Side-chain changes in a minibinder against CheD

The target is the probable chemoreceptor glutamine deamidase CheD from Alphaproteobacteria.

Target sequence: MRSVTVIQGDYATSCDSEVQMNTILGSCVAVCLYDRVAGVGGMNHYLLPGDTRTSNGTARYGVHLMELMINALLKNGARRSNFEAKLFGGAHVTVTGSFENIGDRNVRFGRDFLSREGIPIRGESVGGAAARRLRFIPTTGEVRQMLVPIQQAPPVTPAPPKPAAPAPDITLF

Starting binder sequence: MEYTLEDILELAKKYKPFVHPEMIGGRPFIFLLFQLSEDRIMAVNLRLNEDGEIEIEVKEIER

Backbone model:
């Protein structure tokens, strides 16, 4: 499998069964969008700005990122009627009082966009206190998720080598 | 296109970017979103690597 990293502000698409897409999410959201019939999919990774008083630019940015990925998928042979989605991220990495958490806003945008486009959501893992590492297979729609602590103790004196470590916690969607 | 930290700082003087810092896996990340024009947005990802150096990744989004 060849690994493609999708960072904030980017998207990737592929119809290559040898490709997996990966990302790490704090308060940001990734949408995994795929057509299993055509064997093509994409992942984006977005963060919406926090200032709702200028929210027209914010909404336009989010819509633009989604449309870029959708259009690329259609050019690669996807059909809108076959789209399915999975939605991840929006962790609560900062608490700033009574205003809507930025993670929750990112999730709501993704859900609202997919709903308006008529795209069913087949899996979600959103919110919570932990960051997420994802691996997405664009040709099948399979996602593997591993929770990552928001804060990790700095490395100290290395422990002695152990026998094979247990597998990390992985949730499939 | 390759950007330096000085390039990003100069852009921040001209534009008022949205700035969002967070910790992921004990590592600091800083995300900046610049509205460069009506049709151009620049997403900047700053990350501190294991060597203590700042890595800069930029995605320009254009209509």
């Amino acid at each position: 499998m060849r690994s493609v990293t999708v960072i904030q502000g980017d998207y990737a698409t592929s119809c290559d069964s040898e490709v997996q897409m990966n990302t790490i999410l704090g308060s940001c959201v990734a949408v995994c969008l795929y057509d299993r019939v055509a064997g093509v999919g994409g992942m984006n990774h977005y963060l919406l700005p926090g200032d709702t008083r200028t929210s027209n630019g914010t909404a336009r940015y989010g819509v633009h990122l989604m449309e870029l990925m959708i259009n690329a998928l259609l050019k690669n042979g996807a059909r809108r009627s076959n789209f399915e989605a999975k939605l991840f991220g929006g962790a609560h990495v900062t608490v700033t009082g009574s205003f809507e958490n930025i993670g929750d806003r990112n999730v709501r945008f993704g859900r609202d966009f997919l709903s308006r486009e008529g795209i069913p959501i087949r899996g979600e893992s959103v919110g919570g206190a932990a960051a997420r590492r994802l691996r997405f297979i664009p040709t099948t729609g399979e996602v593997r998720q591993m929770l990552v602590p928001i804060q990790q103790a700095p490395p100290v004196t290395p422990a002695p080598p152990k026998p094979a470590a247990p597998a990390p916690d992985i949730t499939l969607f | 296109m390759e950007y330096t930290l000085e390039d990003i700082l100069e852009l921040a003087k001209k534009y008022k970017p949205f700035v969002h810092p967070e910790m992921i896996g004990g590592r600091p990340f800083i995300f900046l979103l610049f509205q460069l024009s009506e049709d151009r947005i620049m997403a900047v990802n700053l990350r501190l690597n294991e060597d203590g150096e700042i890595e800069i990744e930029v995605k320009e989004i254009e209509r």

All structures and binding effects described here are computed, not measured.

(1) The first candidate carries E38D/A43S. Binder Glu38 grazes target Arg60, and Ala43 lies just within reach of target Gln8 and Gly9. Within the binder, these changes sharply decrease predicted affinity. No reliable bound arrangement emerges, a loss that such marginal contacts do not explain. The starting design remains the parent.

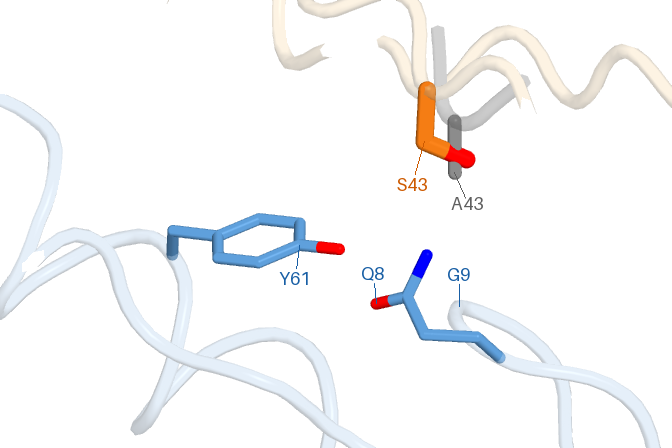
A43S near target Gln8, Gly9 and Tyr61, with the old side chain gray, the new one orange and target residues blue. Each close-up shows one of several predicted models, with close polar atoms joined by dashes; the text follows the consensus of the predictions, so the two can differ.

(2) E38Q/E57V changes the same loop glutamate and binder Glu57, a strand residue resting on target Ile7. With both in place, predicted binding is about the same as for the parent, which is kept. The new residues make similar contacts, although binder Asn45 loses a hydrogen bond to target Gln8. Neither negative charge appears essential.

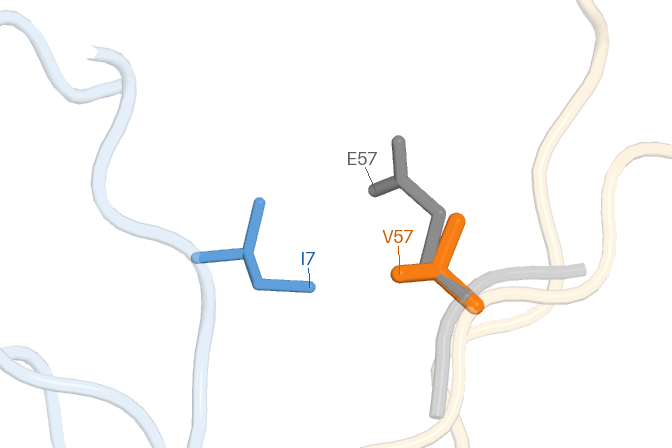
E57V beside target Ile7.

(3) L33F/A43N alters neighboring binder strands, where Leu33 lies against target Pro49 and Tyr61 and Ala43 makes little contact. Judged against the parent, the pair confers improved predicted binding and is carried forward. Phe33 additionally reaches target Leu47, while Asn43 hydrogen-bonds to target Tyr61. The broader ring, the new polar contact or both may be responsible.

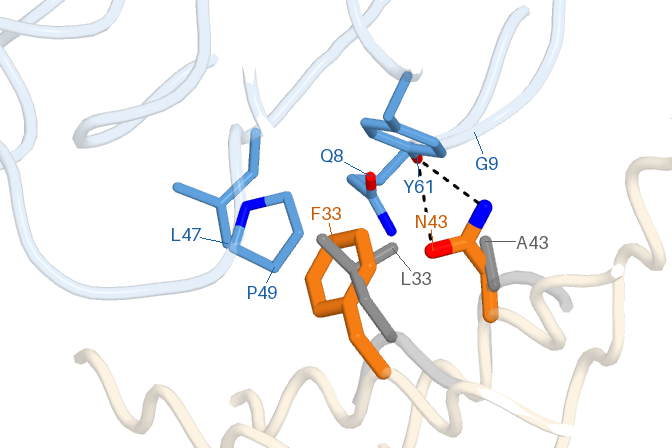
L33F/A43N with target Gln8, Gly9, Leu47, Pro49 and Tyr61.

(4) In F31Y/I41V, binder Phe31 starts against target Gln8, Cys28 and Leu47, and Ile41 against target Tyr61. The modeled complex suggests that the changes tighten binding, and this candidate becomes the parent. Both residues keep their partners, so the contacts leave the gain unexplained. An added hydroxyl and a smaller branched side chain may subtly improve the fit.

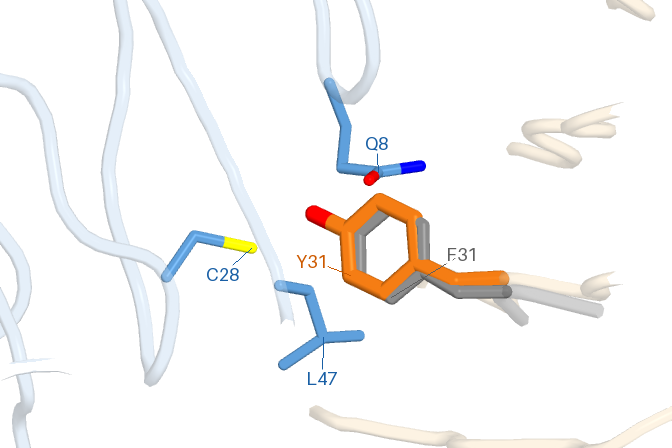
F31Y with target Gln8, Cys28 and Leu47.

(5) I24L/R63I replaces binder Ile24, which touches the target's own Ile24 and Gly26, and binder Arg63, which meets target His64. Assuming the binder acquires both, the complex is expected to be about as stable as before, and the parent stays. Ile63 adds packing on target Arg60 and Tyr61 and a backbone hydrogen bond to Arg60. However, Leu24 loses target Gly26, and binder Gly25 loses its backbone bond to target Pro149. Gains and losses may cancel.

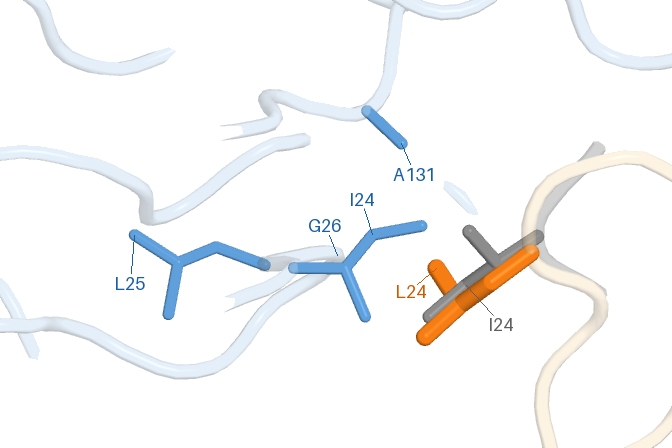
I24L with target Ile24, Leu25, Gly26 and Ala131.

(6) N45Q/E57Y involves binder Asn45, which hydrogen-bonds to both the backbone and side chain of target Gln8, and Glu57, beside target Ile7. These changes decrease predicted affinity and are not kept. Tyr57 still contacts Ile7, but Gln45 only brushes Ile7 and Gln8. Its extra methylene probably carries the amide out of bonding position.

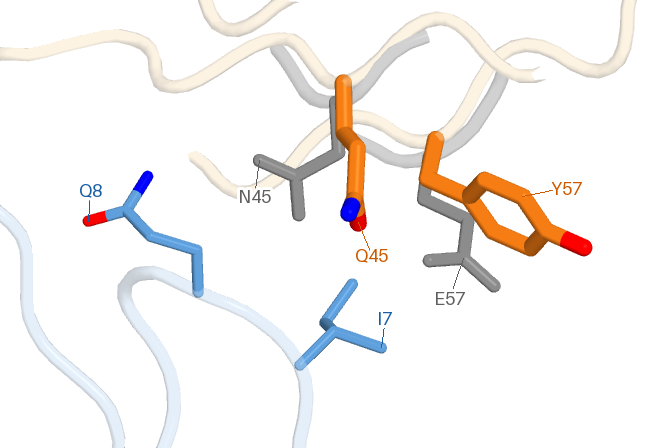
N45Q/E57Y with target Ile7 and Gln8.

(7) E57D/K59Y shortens the acid beside target Ile7 and replaces binder Lys59, which forms a salt bridge with target Asp10. With these in place, computed binding is weaker than for the parent, which is retained. Asp57 stays against Ile7, and Tyr59 covers Ile7 and Asp10. The added packing seemingly cannot replace the charge pair, though the shorter acid may also contribute.

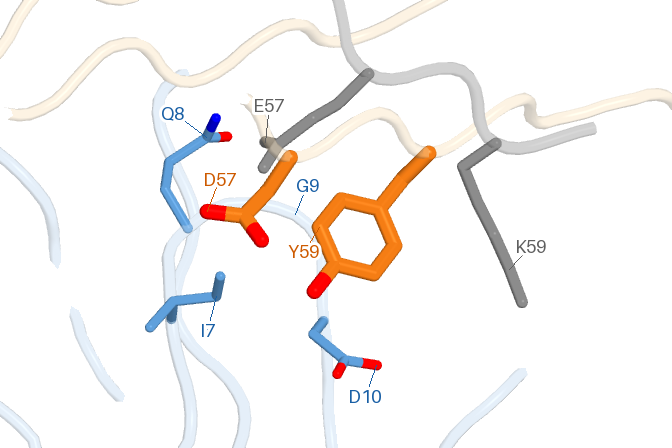
E57D/K59Y with target Ile7, Gln8, Gly9 and Asp10.

(8) Y31L/E62K exchanges the binder ring lying on target Gln8, Cys28 and Leu47 and reverses a charge at the fringe of target His64. Judged against the parent, the pair confers greatly diminished predicted binding and is dropped. Lys62 gains a backbone hydrogen bond to His64, but Leu31 reaches only Gln8. Leucine is probably too small to span this patch.

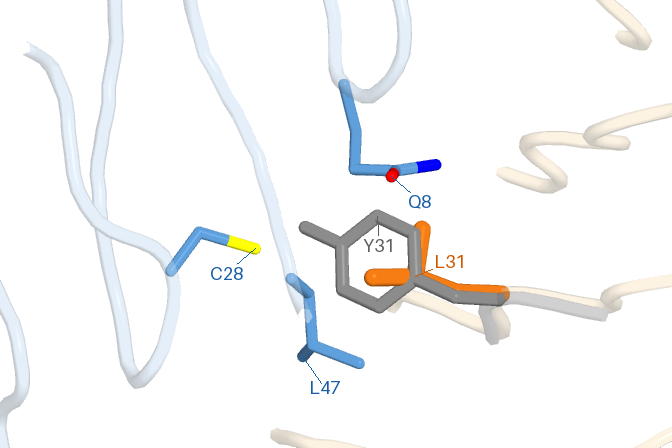
Y31L with target Gln8, Cys28 and Leu47.

(9) M23E/N45E puts acids in place of binder Met23, which leans on target Ile150, and Asn45, the partner of target Gln8. The model suggests that this loosens binding, so the parent stands. Glu23 finds no lasting contact, and Glu45 loses both hydrogen bonds. Glutamate is a poor match for a nonpolar neighbor and, unlike asparagine, ordinarily cannot donate a side-chain hydrogen bond, so either change could be costly.

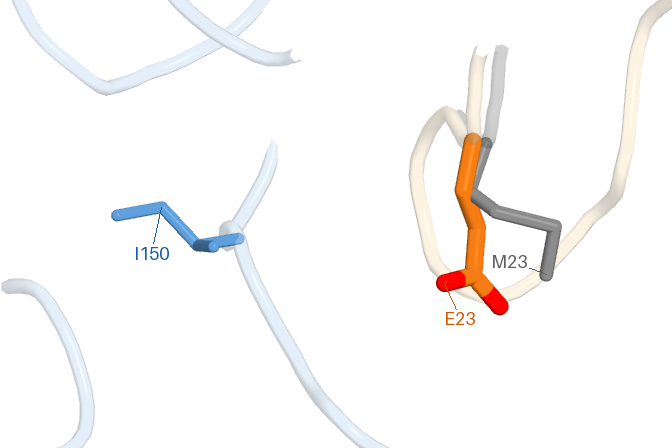
M23E near target Ile150.

(10) M23F/N45H introduces rings at the same binder positions, facing target Ile150 and Gln8. Assuming the binder acquires both, the complex is predicted to be far less stable, and the candidate is set aside. Phe23 only skims target Ile150 and Gln151, whereas His45 preserves both hydrogen bonds to Gln8 and packs against target Ile7. The contacts hardly explain so large a loss, and those bonds alone appear insufficient.

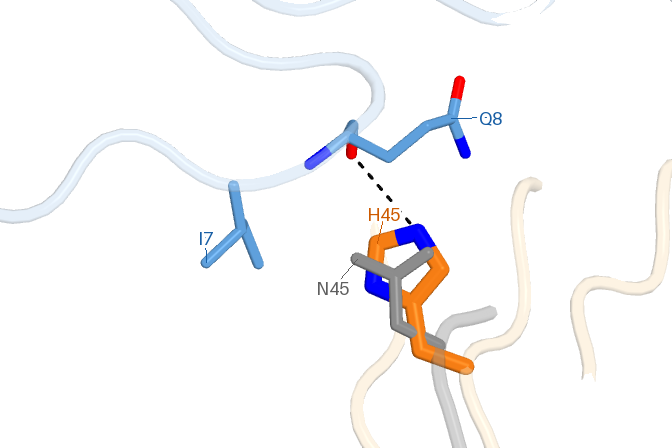
N45H with target Ile7 and Gln8.

(11) F33I/K59F removes the binder ring on target Pro49 and Tyr61 along with the lysine paired with target Asp10. The changes decrease predicted affinity, leaving the parent in place. Ile33 touches target Leu47 and Pro49 but misses Tyr61, while Phe59 rests on target Ile7 and Asp10 without a salt bridge. Either missing interaction could account for the decline.

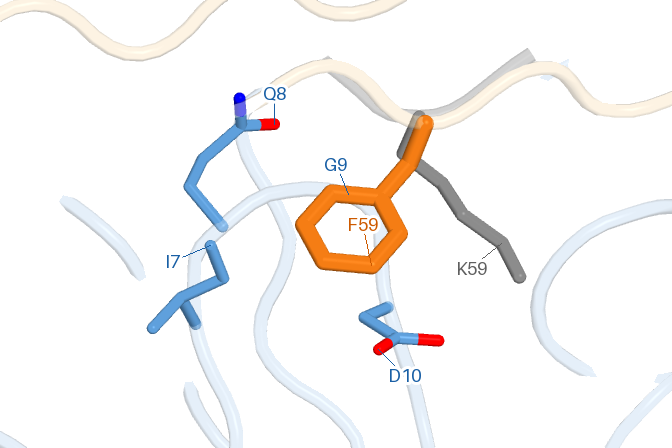
K59F with target Ile7, Gln8, Gly9 and Asp10.

(12) Y31L/N45L places leucine at two binder positions that meet target Gln8, one through ring packing and the other through hydrogen bonds. With both in place, predicted binding is much weaker than for the parent, which is kept. The model cannot place the binder with confidence, plausibly because both kinds of support around Gln8 are compromised together.

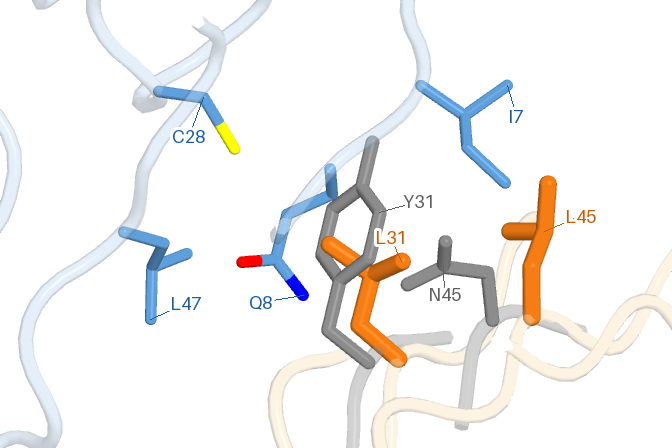
Y31L/N45L with target Ile7, Gln8, Cys28 and Leu47.

(13) E22Y/Y31W enlarges the binder ring over target Cys28 and Leu47 and replaces binder Glu22, which touches target Gly26 and Val93 and hydrogen-bonds to the backbone and side chain of target Ser27. Judged against the parent, it confers greatly diminished predicted binding and is discarded. No dependable complex emerges. Tyrosine probably cannot reproduce the carboxylate's hold on Ser27, and tryptophan may add crowding.

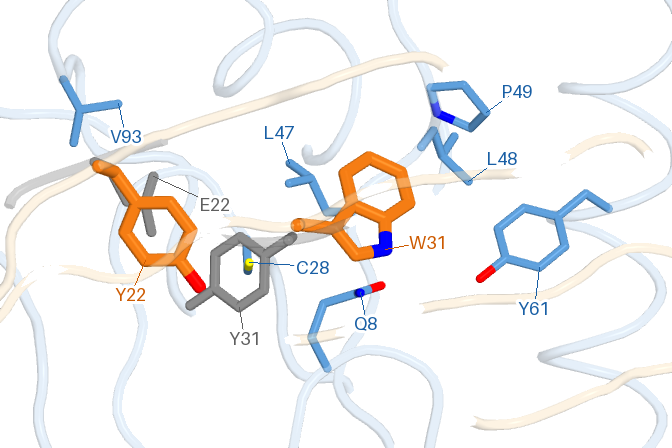
E22Y/Y31W with target Gln8, Cys28, Leu47, Pro49, Tyr61 and Val93.

(14) N45I/R63F makes nonpolar both the binder amide bonded to target Gln8 and the terminal arginine beside target His64. The modeled complex suggests looser binding, and the parent is unchanged. Phe63 spreads over target Arg60, Tyr61 and His64, with a backbone bond to Arg60, while Ile45 packs on target Ile7 and Gln8 without hydrogen bonding. Since similar contacts at position 63 accompany no net change in candidate 5, the lost amide is the likelier cause.

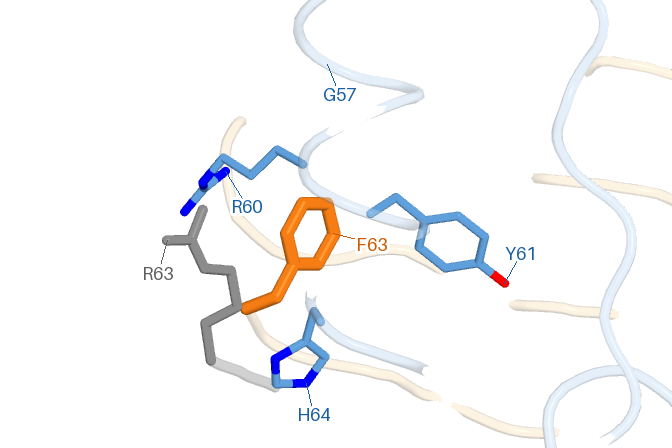
R63F with target Arg60, Tyr61 and His64.

(15) F18W/Y31W enlarges binder Phe18, which sits on target Pro49, Gly50 and Ile102, together with Tyr31, next to target Leu47. Assuming the binder acquires both, the complex is expected to be less stable, so neither is adopted. Trp18 adds target Leu47 and Leu48, and Trp31 keeps the tyrosine's partners. The contacts show no clear defect, but two indoles converging on Leu47 may fit awkwardly.

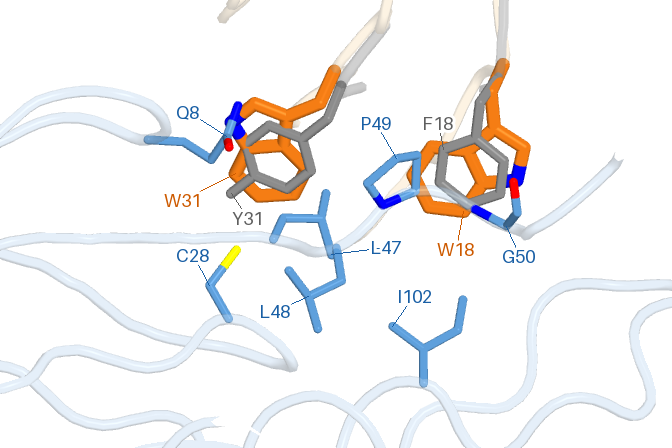
F18W/Y31W with target Gln8, Cys28, Leu47, Leu48, Pro49, Gly50 and Ile102.

(16) F33Y/I61L adds a hydroxyl to the binder ring on target Pro49 and Tyr61 and reshapes binder Ile61, which contacts target Tyr61 and Leu65. The changes increase predicted affinity and are adopted. Both residues keep their partners, and binder Asn43 now also touches target Gly9. A closer fit around target Tyr61 is plausible, but neither change can be credited alone.

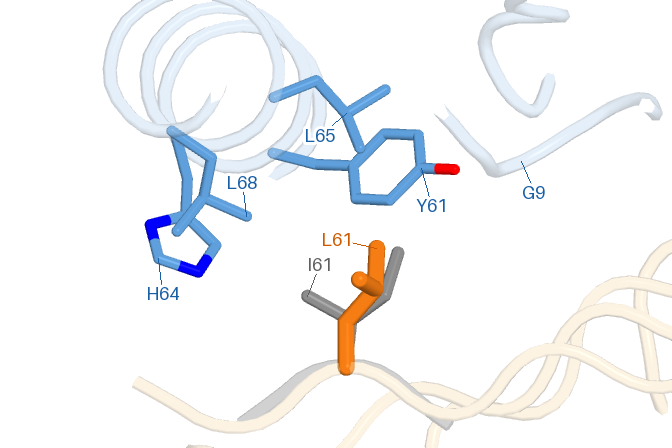
I61L with target Gly9, Tyr61, His64, Leu65 and Leu68.

Candidate 16 is the best design overall. It differs from the start by F31Y/L33Y/I41V/A43N/I61L and is predicted to bind far better, with a confidently modeled interface.

Final binder sequence: MEYTLEDILELAKKYKPFVHPEMIGGRPFIYLYFQLSEDRVMNVNLRLNEDGEIEIEVKELER

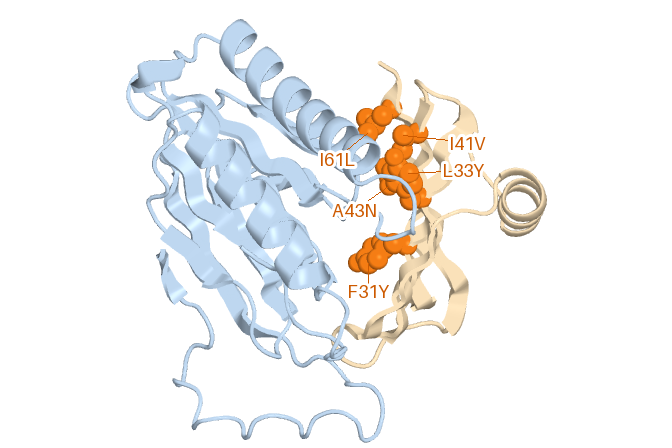
The final complex, with the target pale blue, the binder pale orange and side chains that differ from the start as orange spheres.

The predictions favor a binder that surrounds target Tyr61 and the adjoining Cys28, Leu47 and Pro49 surface with well-sized side chains: tyrosines at binder positions 31 and 33, valine at 41 and leucine at 61. Binder Phe18 extends this packing to target Ile102, and Met23, Ile24 and the Gly25 backbone hold the edge near target Pro149.

The favored polar contacts are specific. Binder Asn43 bonds to target Gln8 and Tyr61, Asn45 to target Gln8, and His20 and Glu22 to target Ser27, while Lys59 pairs with target Asp10. Binder positions 38, 57 and 63 tolerate at least some changes of charge.

Because every candidate combines two changes, individual preferences remain inferences. The predictions nonetheless argue against replacing binder Asn45, Glu22 or Met23, putting leucine or tryptophan at 31, removing the ring at 33, or trading Lys59 for an aromatic residue. They do not reliably reward added bulk or extra contacts.